Editing a nanobody against ABHD11 from Rotaria

The target is sn-1-specific diacylglycerol lipase ABHD11 from an unclassified Rotaria, possibly just one domain of it: MNKFLKCCSGLISFNGKNRTILFSFQRFQHISSTSAVTLVEDVYNPRKGMADPERCLIISHGLFGTRTNWRSLAKAFSERAKIKVVTVDMRNHGNSPYTTSMTYFDMASDLIRTIEKHSMPKTILMGHSMGGKASMLVALEKM

The starting binder is a 113-residue nanobody: QVQLQESGGGLVQPGGSLRLSCAASGTDLRYDVLGWYRQAPGKERELVASIDGQDTPSYAESVEGRFTISRDNVKNTLYLQMNSLKPEDTAMYYCRDFFNESWGQGTQVTVSS

Computed backbone of the complex, before any changes:
Amino acid sequence: MNKFLKCCSGLISFNGKNRTILFSFQRFQHISSTSAVTLVEDVYNPRKGMADPERCLIISHGLFGTRTNWRSLAKAFSERAKIKVVTVDMRNHGNSPYTTSMTYFDMASDLIRTIEKHSMPKTILMGHSMGGKASMLVALEKM
Amino acid sequence: QVQLQESGGGLVQPGGSLRLSCAASGTDLRYDVLGWYRQAPGKERELVASIDGQDTPSYAESVEGRFTISRDNVKNTLYLQMNSLKPEDTAMYYCRDFFNESWGQGTQVTVSS
């Protein structure tokens, strides 16, 4: 178990309407997301050269948004940083499942399922507004 | 204890082919991010191919189109198919599971006329 990665997972950068939360997580294979929904996603990989084998970026939109809000940035970031970038439609948005419950705990559970699906050694979470708050809750799940 | 054992290296003429294998024990390679590194004498180890948990491969520019990474989940084994080999591919080849820090002993590939 990598205790250093656990210590780094608590760092949160927070500024205005466009809140970016960067975390490094160890593998989530043992974390339950059984009540979660499966989010619709787009995946962007670098076109040239070696992709980073350790890191993945997951981007969550804000209220009333969809994964398309981030398409151009995700594509450019993936190519320039040489990492896999995943953009998601949060529950009750875009083409993802619509449910009667949409708490931040629900949305965090959905993001955890997405993290587990991609199974990368390190996951960086980035989110705008609503998506940022859900991402922060994922980082604090040990509460 | 995770252990990785590379095999399949050898001496081959330019233009030839080799298939490297990496057998794992003490871990299940399924869904892990895996890779092949190589190290020529006097050079740093370099990542030449990787495969993610969804089996999406990625290759260094120097090997793109010539090397193919794959895994066999039944045999718990990672492969590197190396075609159109060049003298520049001469190196010790190592496999890696990016969820742990262990390295195998490597397998030597020598491309010489």

The site consists of target loop residues Asn45, Gly49, Met50, Ala51, Pro53, Glu54, Lys84, Ser119, Met120 and Pro121, along with Lys117 and His118 in a helix. Numbering runs sequentially along each chain and follows no antibody scheme. All structures and binding outcomes here are computational estimates, and none has been measured. Each variant is made from, and compared with, the best design so far, called the template.

The model suggests that V33T+D52E leaves affinity far lower than that of the starting binder. Binder Val33, in CDR1, rests against target Pro53, Met120 and Pro121, while binder Asp52, in CDR2, forms a salt bridge with target Lys84. The variant has no reliable bound structure. Threonine puts a hydroxyl into a nonpolar patch and glutamate moves the charge farther out, so either could be responsible.

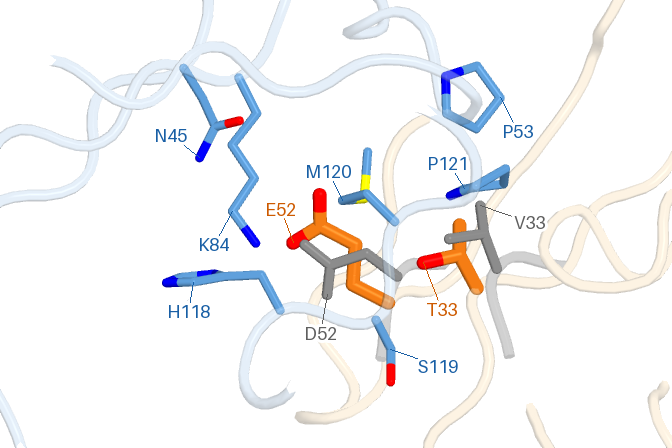
V33T+D52E, with old side chains in gray, new ones in orange, and target residues including Pro53, Lys84 and Met120 in blue. In every panel, a dashed line is a polar contact in that particular model; only those that persist from model to model count as bonds in the text.

If we introduce Y59V, predicted binding holds about steady. Tyrosine and valine at this CDR2 position both only graze target Gly49 and Met50, which suggests that the aromatic ring adds little to the interface. The template keeps Tyr59.

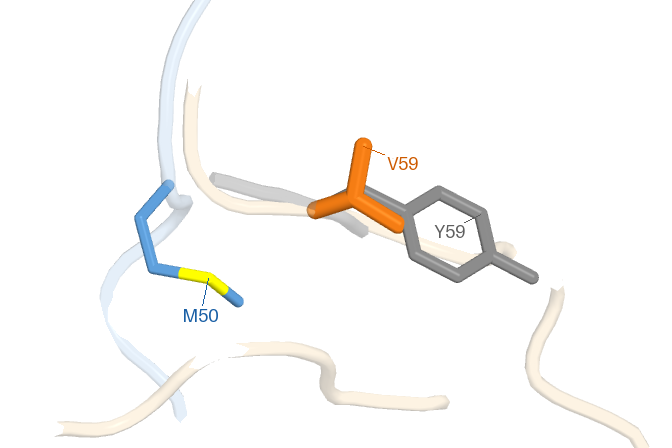
Y59V beside target Met50.

Computed binding by the Y31W+S58T variant trails that of the template by a wide margin. Binder Tyr31 hydrogen-bonds through its backbone to target Ser119, and binder Ser58 bonds to the backbone of target Gly49 and Ala51 while lying against Ala51. The variant cannot be placed with confidence. Threonine keeps the hydroxyl, but its extra methyl may crowd the target loop; the larger tryptophan could also be at fault.

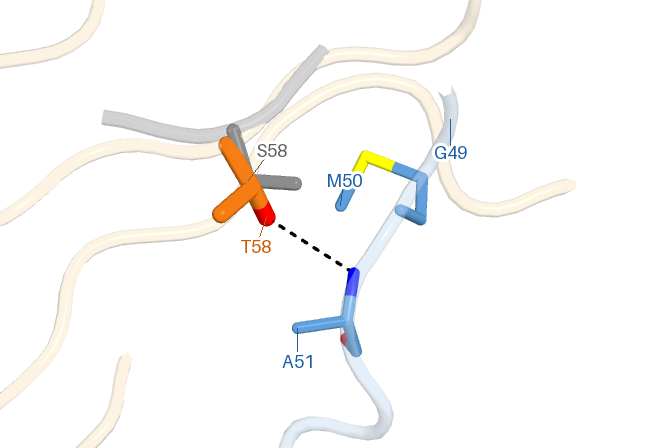
S58T with target Gly49, Met50 and Ala51.

Swap in F98R and the nanobody is predicted to end up a much weaker binder. Its Phe98, in CDR3, lies against target Pro53 and Glu54. Arginine might seem a natural partner for that glutamate, yet no convincing complex emerges. A flexible, charged side chain probably cannot replace a flat ring resting on proline.

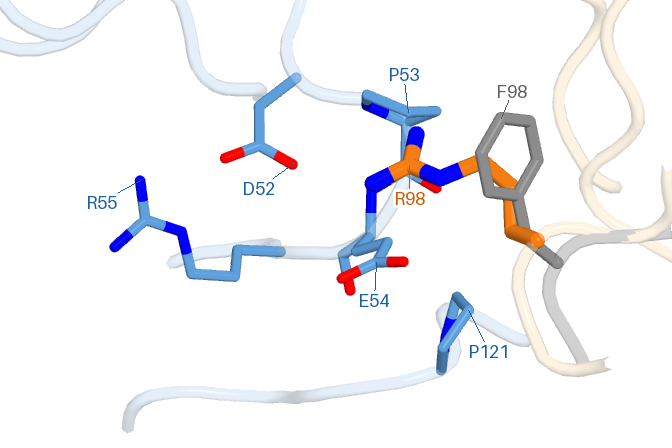
F98R among target residues including Pro53, Glu54 and Arg55.

In terms of modelled binding, S50I+S58Y is a large step backward from the template. Binder Ser50 only brushes target Met50, Ala51 and Pro53, whereas binder Ser58 hydrogen-bonds to that loop's backbone. With both enlarged, the model finds no dependable fit. There may be too little room between CDR2 and the loop, though the two effects cannot be separated.

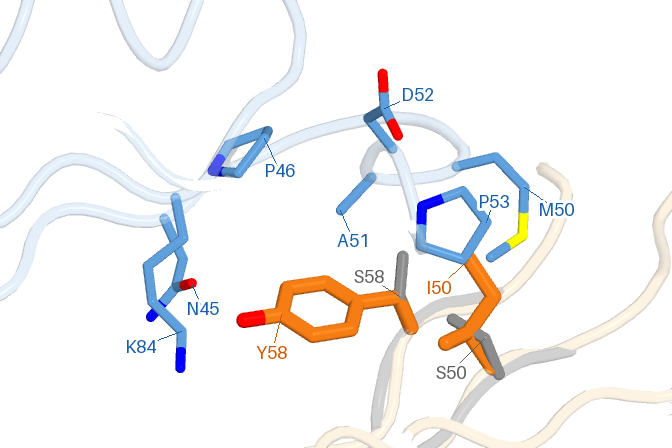
S50I+S58Y near target Asn45, Met50, Ala51 and Pro53.

The model suggests that S50W alone leaves affinity far lower than before. The serine's light contacts with target Met50, Ala51 and Pro53 give way to an uncertain binding arrangement. The likely cause is the bulk of the indole ring: a residue that contributes little contact may still need to be small.

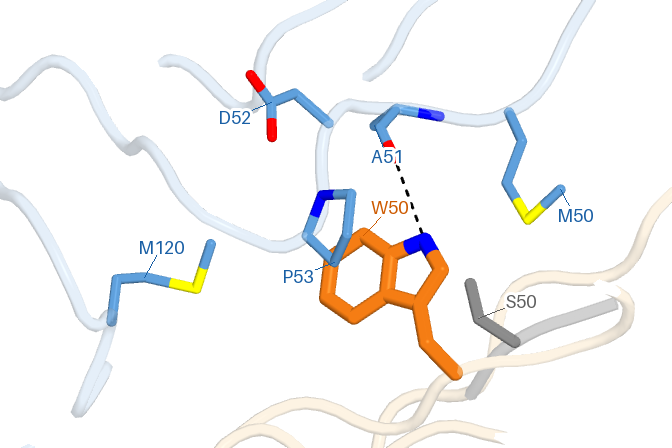
S50W with target Met50, Ala51, Pro53 and Met120.

If we introduce V33T+R96N, we can expect much looser binding. Binder Val33 sits on the target's Pro53, Met120 and Pro121 patch, while binder Arg96 scarcely reaches target Glu54, and the variant yields no trustworthy contacts to compare. Both variants containing V33T fare badly, which casts suspicion on a polar group there, but neither tests it alone.

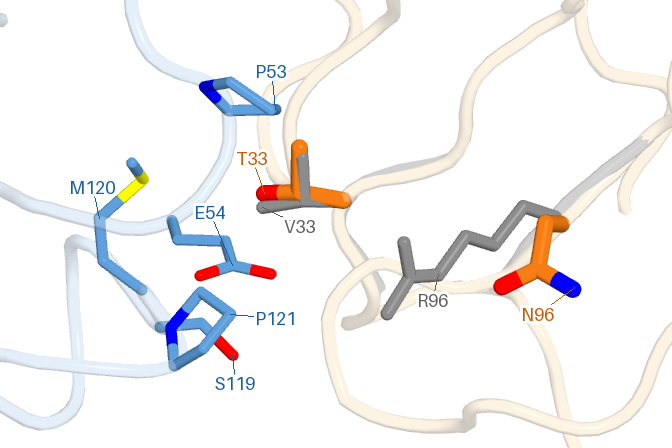
V33T+R96N near target Pro53, Glu54, Met120 and Pro121.

Predicted binding by the F98N variant falls far short of the template's. Without the binder's ring against target Pro53 and Glu54, the model settles on no clear complex. A long charged residue and a short neutral one both do poorly here, so the shared problem appears to be the loss of phenylalanine's broad nonpolar face.

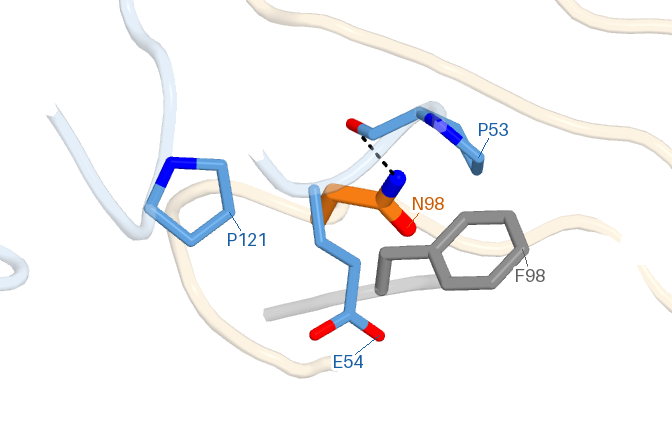
F98N beside target Pro53, Glu54 and Pro121.

Swap in D32N and the nanobody comes out a stronger binder in the model. Neither aspartate nor asparagine at this CDR1 position keeps a stable contact with the target, but the binder shifts on the site. Its Asp52 now also presses against target Lys84 and its Gln54 gains a hydrogen bond to target His118, while its Val33 loses touch with target Pro121. Removing the negative charge seems to act indirectly, in a way that contacts at position 32 do not explain. This variant becomes the template.

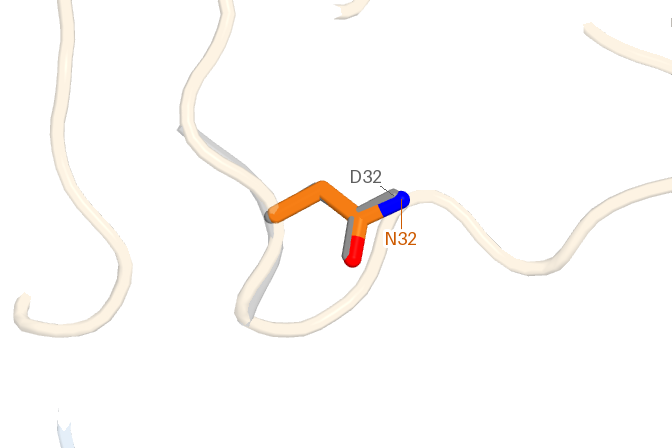
D32N, with no target residue near enough to be drawn.

In terms of predicted binding, P57T+F99Q is an improvement over the template. In the shifted arrangement, binder Phe99 only skims target Ser119 and Pro121, whereas glutamine hydrogen-bonds to the Ser119 backbone and rests on Pro121. Binder Val33 regains target Pro121, and binder Asp52 gives up its added packing against target Lys84. Position 57 has no lasting target contact before or after, so the new hydrogen bond is the more visible explanation, although replacing proline could also alter CDR2. Both edits are carried forward.

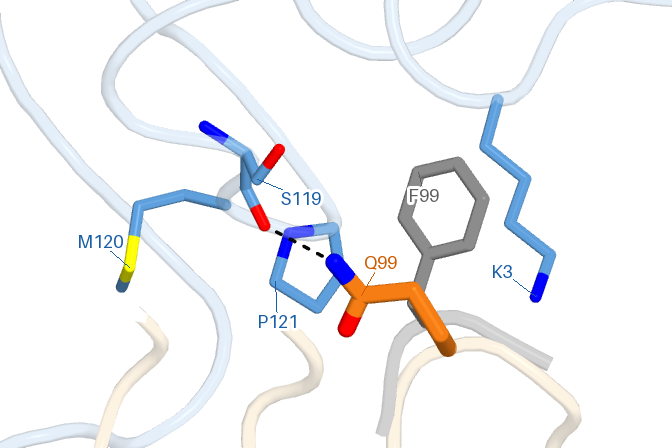
F99Q with target Lys3, Ser119, Met120 and Pro121.

The model suggests that Y31H leaves affinity about where it was. In this template binder Tyr31 makes only glancing contact with target Ser119, and histidine does the same. Neither ring seems to bear much of the interface, and Tyr31 stays.

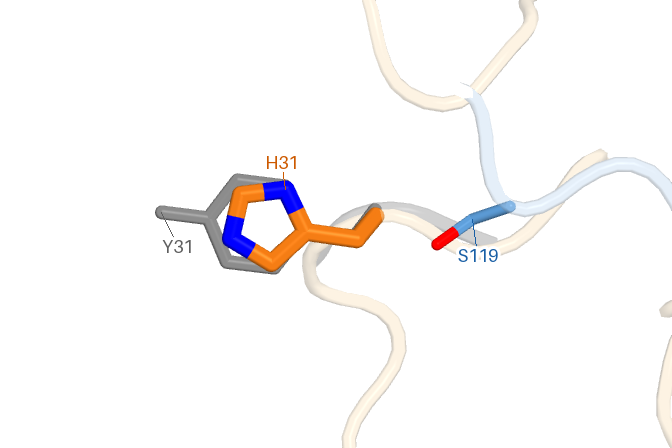
Y31H beside target Ser119.

If we introduce V33Y, the prediction is far looser binding. Binder Val33 nestles among target Pro53, Met120 and Pro121, and with tyrosine there is no credible docked structure. The patch probably has room for a compact hydrophobic group but not for a long phenolic side chain.

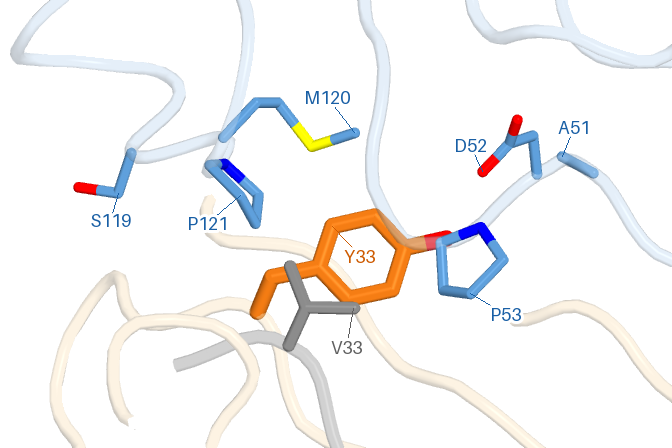
V33Y among target residues including Pro53, Met120 and Pro121.

Computed binding by the Q99N variant surpasses that of the template. Asparagine keeps both the hydrogen bond to the target's Ser119 backbone and the contact with its Pro121, so the contacts alone do not account for the gain. Being one methylene shorter, it may make the same bond with less flexibility to lose. Asn99 joins the template.

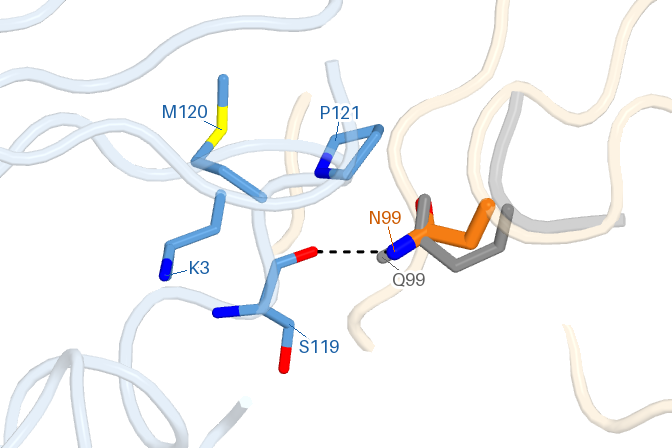
Q99N with target Lys3, Ser119, Met120 and Pro121.

Swap in S58L and the nanobody is expected to be a weaker binder. Its Ser58 bonds to the backbone of target Gly49 and Ala51 and touches Met50; leucine lies against target Asn45, Met50 and Ala51 but loses those bonds. Elsewhere, binder Arg96 gains a salt bridge with target Glu54, and binder Gln54 gains packing against target Lys117 while losing a hydrogen bond to target Lys84. The new contacts apparently do not repay the lost hydrogen bonds, and Ser58 is retained.

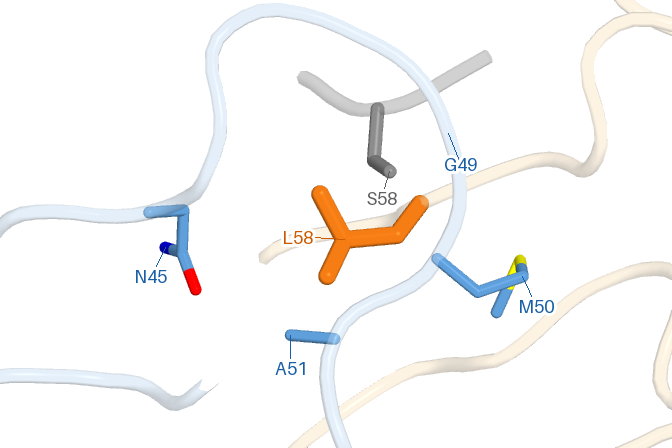
S58L with target Asn45, Gly49, Met50 and Ala51.

In terms of modelled binding, D52W+N99F is a major step backward. The edits remove the binder carboxylate that pairs with target Lys84 and the amide beside target Ser119, and no well-defined complex remains. Earlier templates fit the site with Phe99, which makes the bulky, uncharged Trp52 the likelier cause of so large a drop, though it is not tested alone.

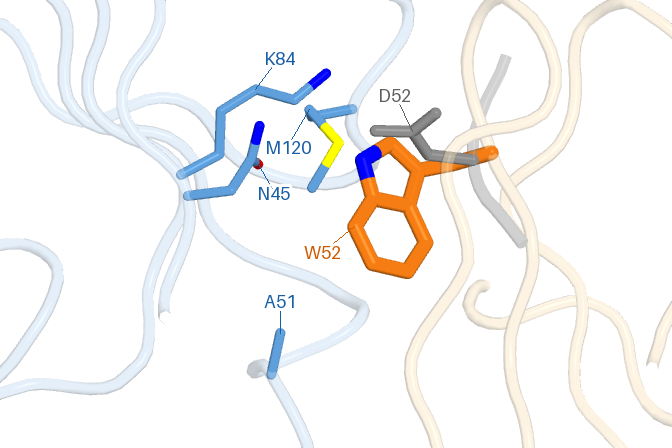
D52W near target Asn45, Ala51, Lys84 and Met120.

The best design overall carries D32N+P57T+F99N and is predicted to bind far better than the start, with a confidently modelled interface: QVQLQESGGGLVQPGGSLRLSCAASGTDLRYNVLGWYRQAPGKERELVASIDGQDTTSYAESVEGRFTISRDNVKNTLYLQMNSLKPEDTAMYYCRDFNNESWGQGTQVTVSS

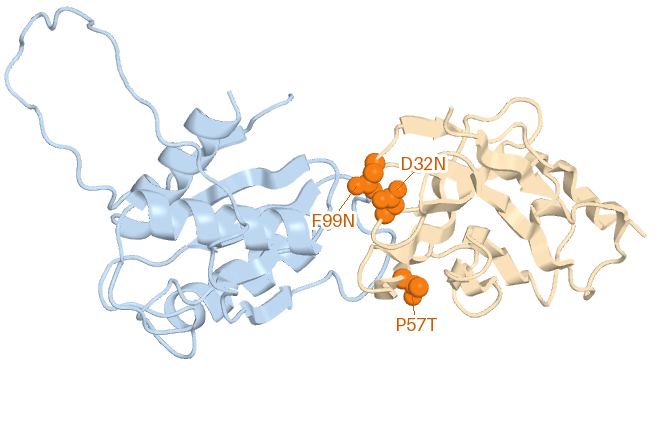
The whole final complex, with the target in pale blue, the binder in pale orange and the side chains of D32N+P57T+F99N as orange spheres.

The predictions favor a binder that covers the target's nonpolar loop residues with well-fitted hydrophobic side chains: compact Val33 against target Pro53, Met120 and Pro121, aromatic Phe98 against target Pro53 and Glu54, and framework Leu47 and Ala60 against target Met50. Around these they favor mostly short polar groups. Binder Asp52 pairs with target Lys84, binder Gln54 bonds to that lysine and the target's Lys117 backbone, and binder Thr56 touches target Asn45. Binder Ser58 and Asn99 hold the target backbone, the first at Gly49 and Ala51 and the second at Ser119. Neutral asparagine is preferred to aspartate at binder position 32, while positions 31 and 59 tolerate the single edits tried. What to avoid, on these predictions, is bulk at binder positions 33 and 50, a polar replacement for Phe98, trading the hydrogen bonds of Ser58 for hydrophobic contact and, less certainly, a hydroxyl at 33 or a larger residue in place of Asp52.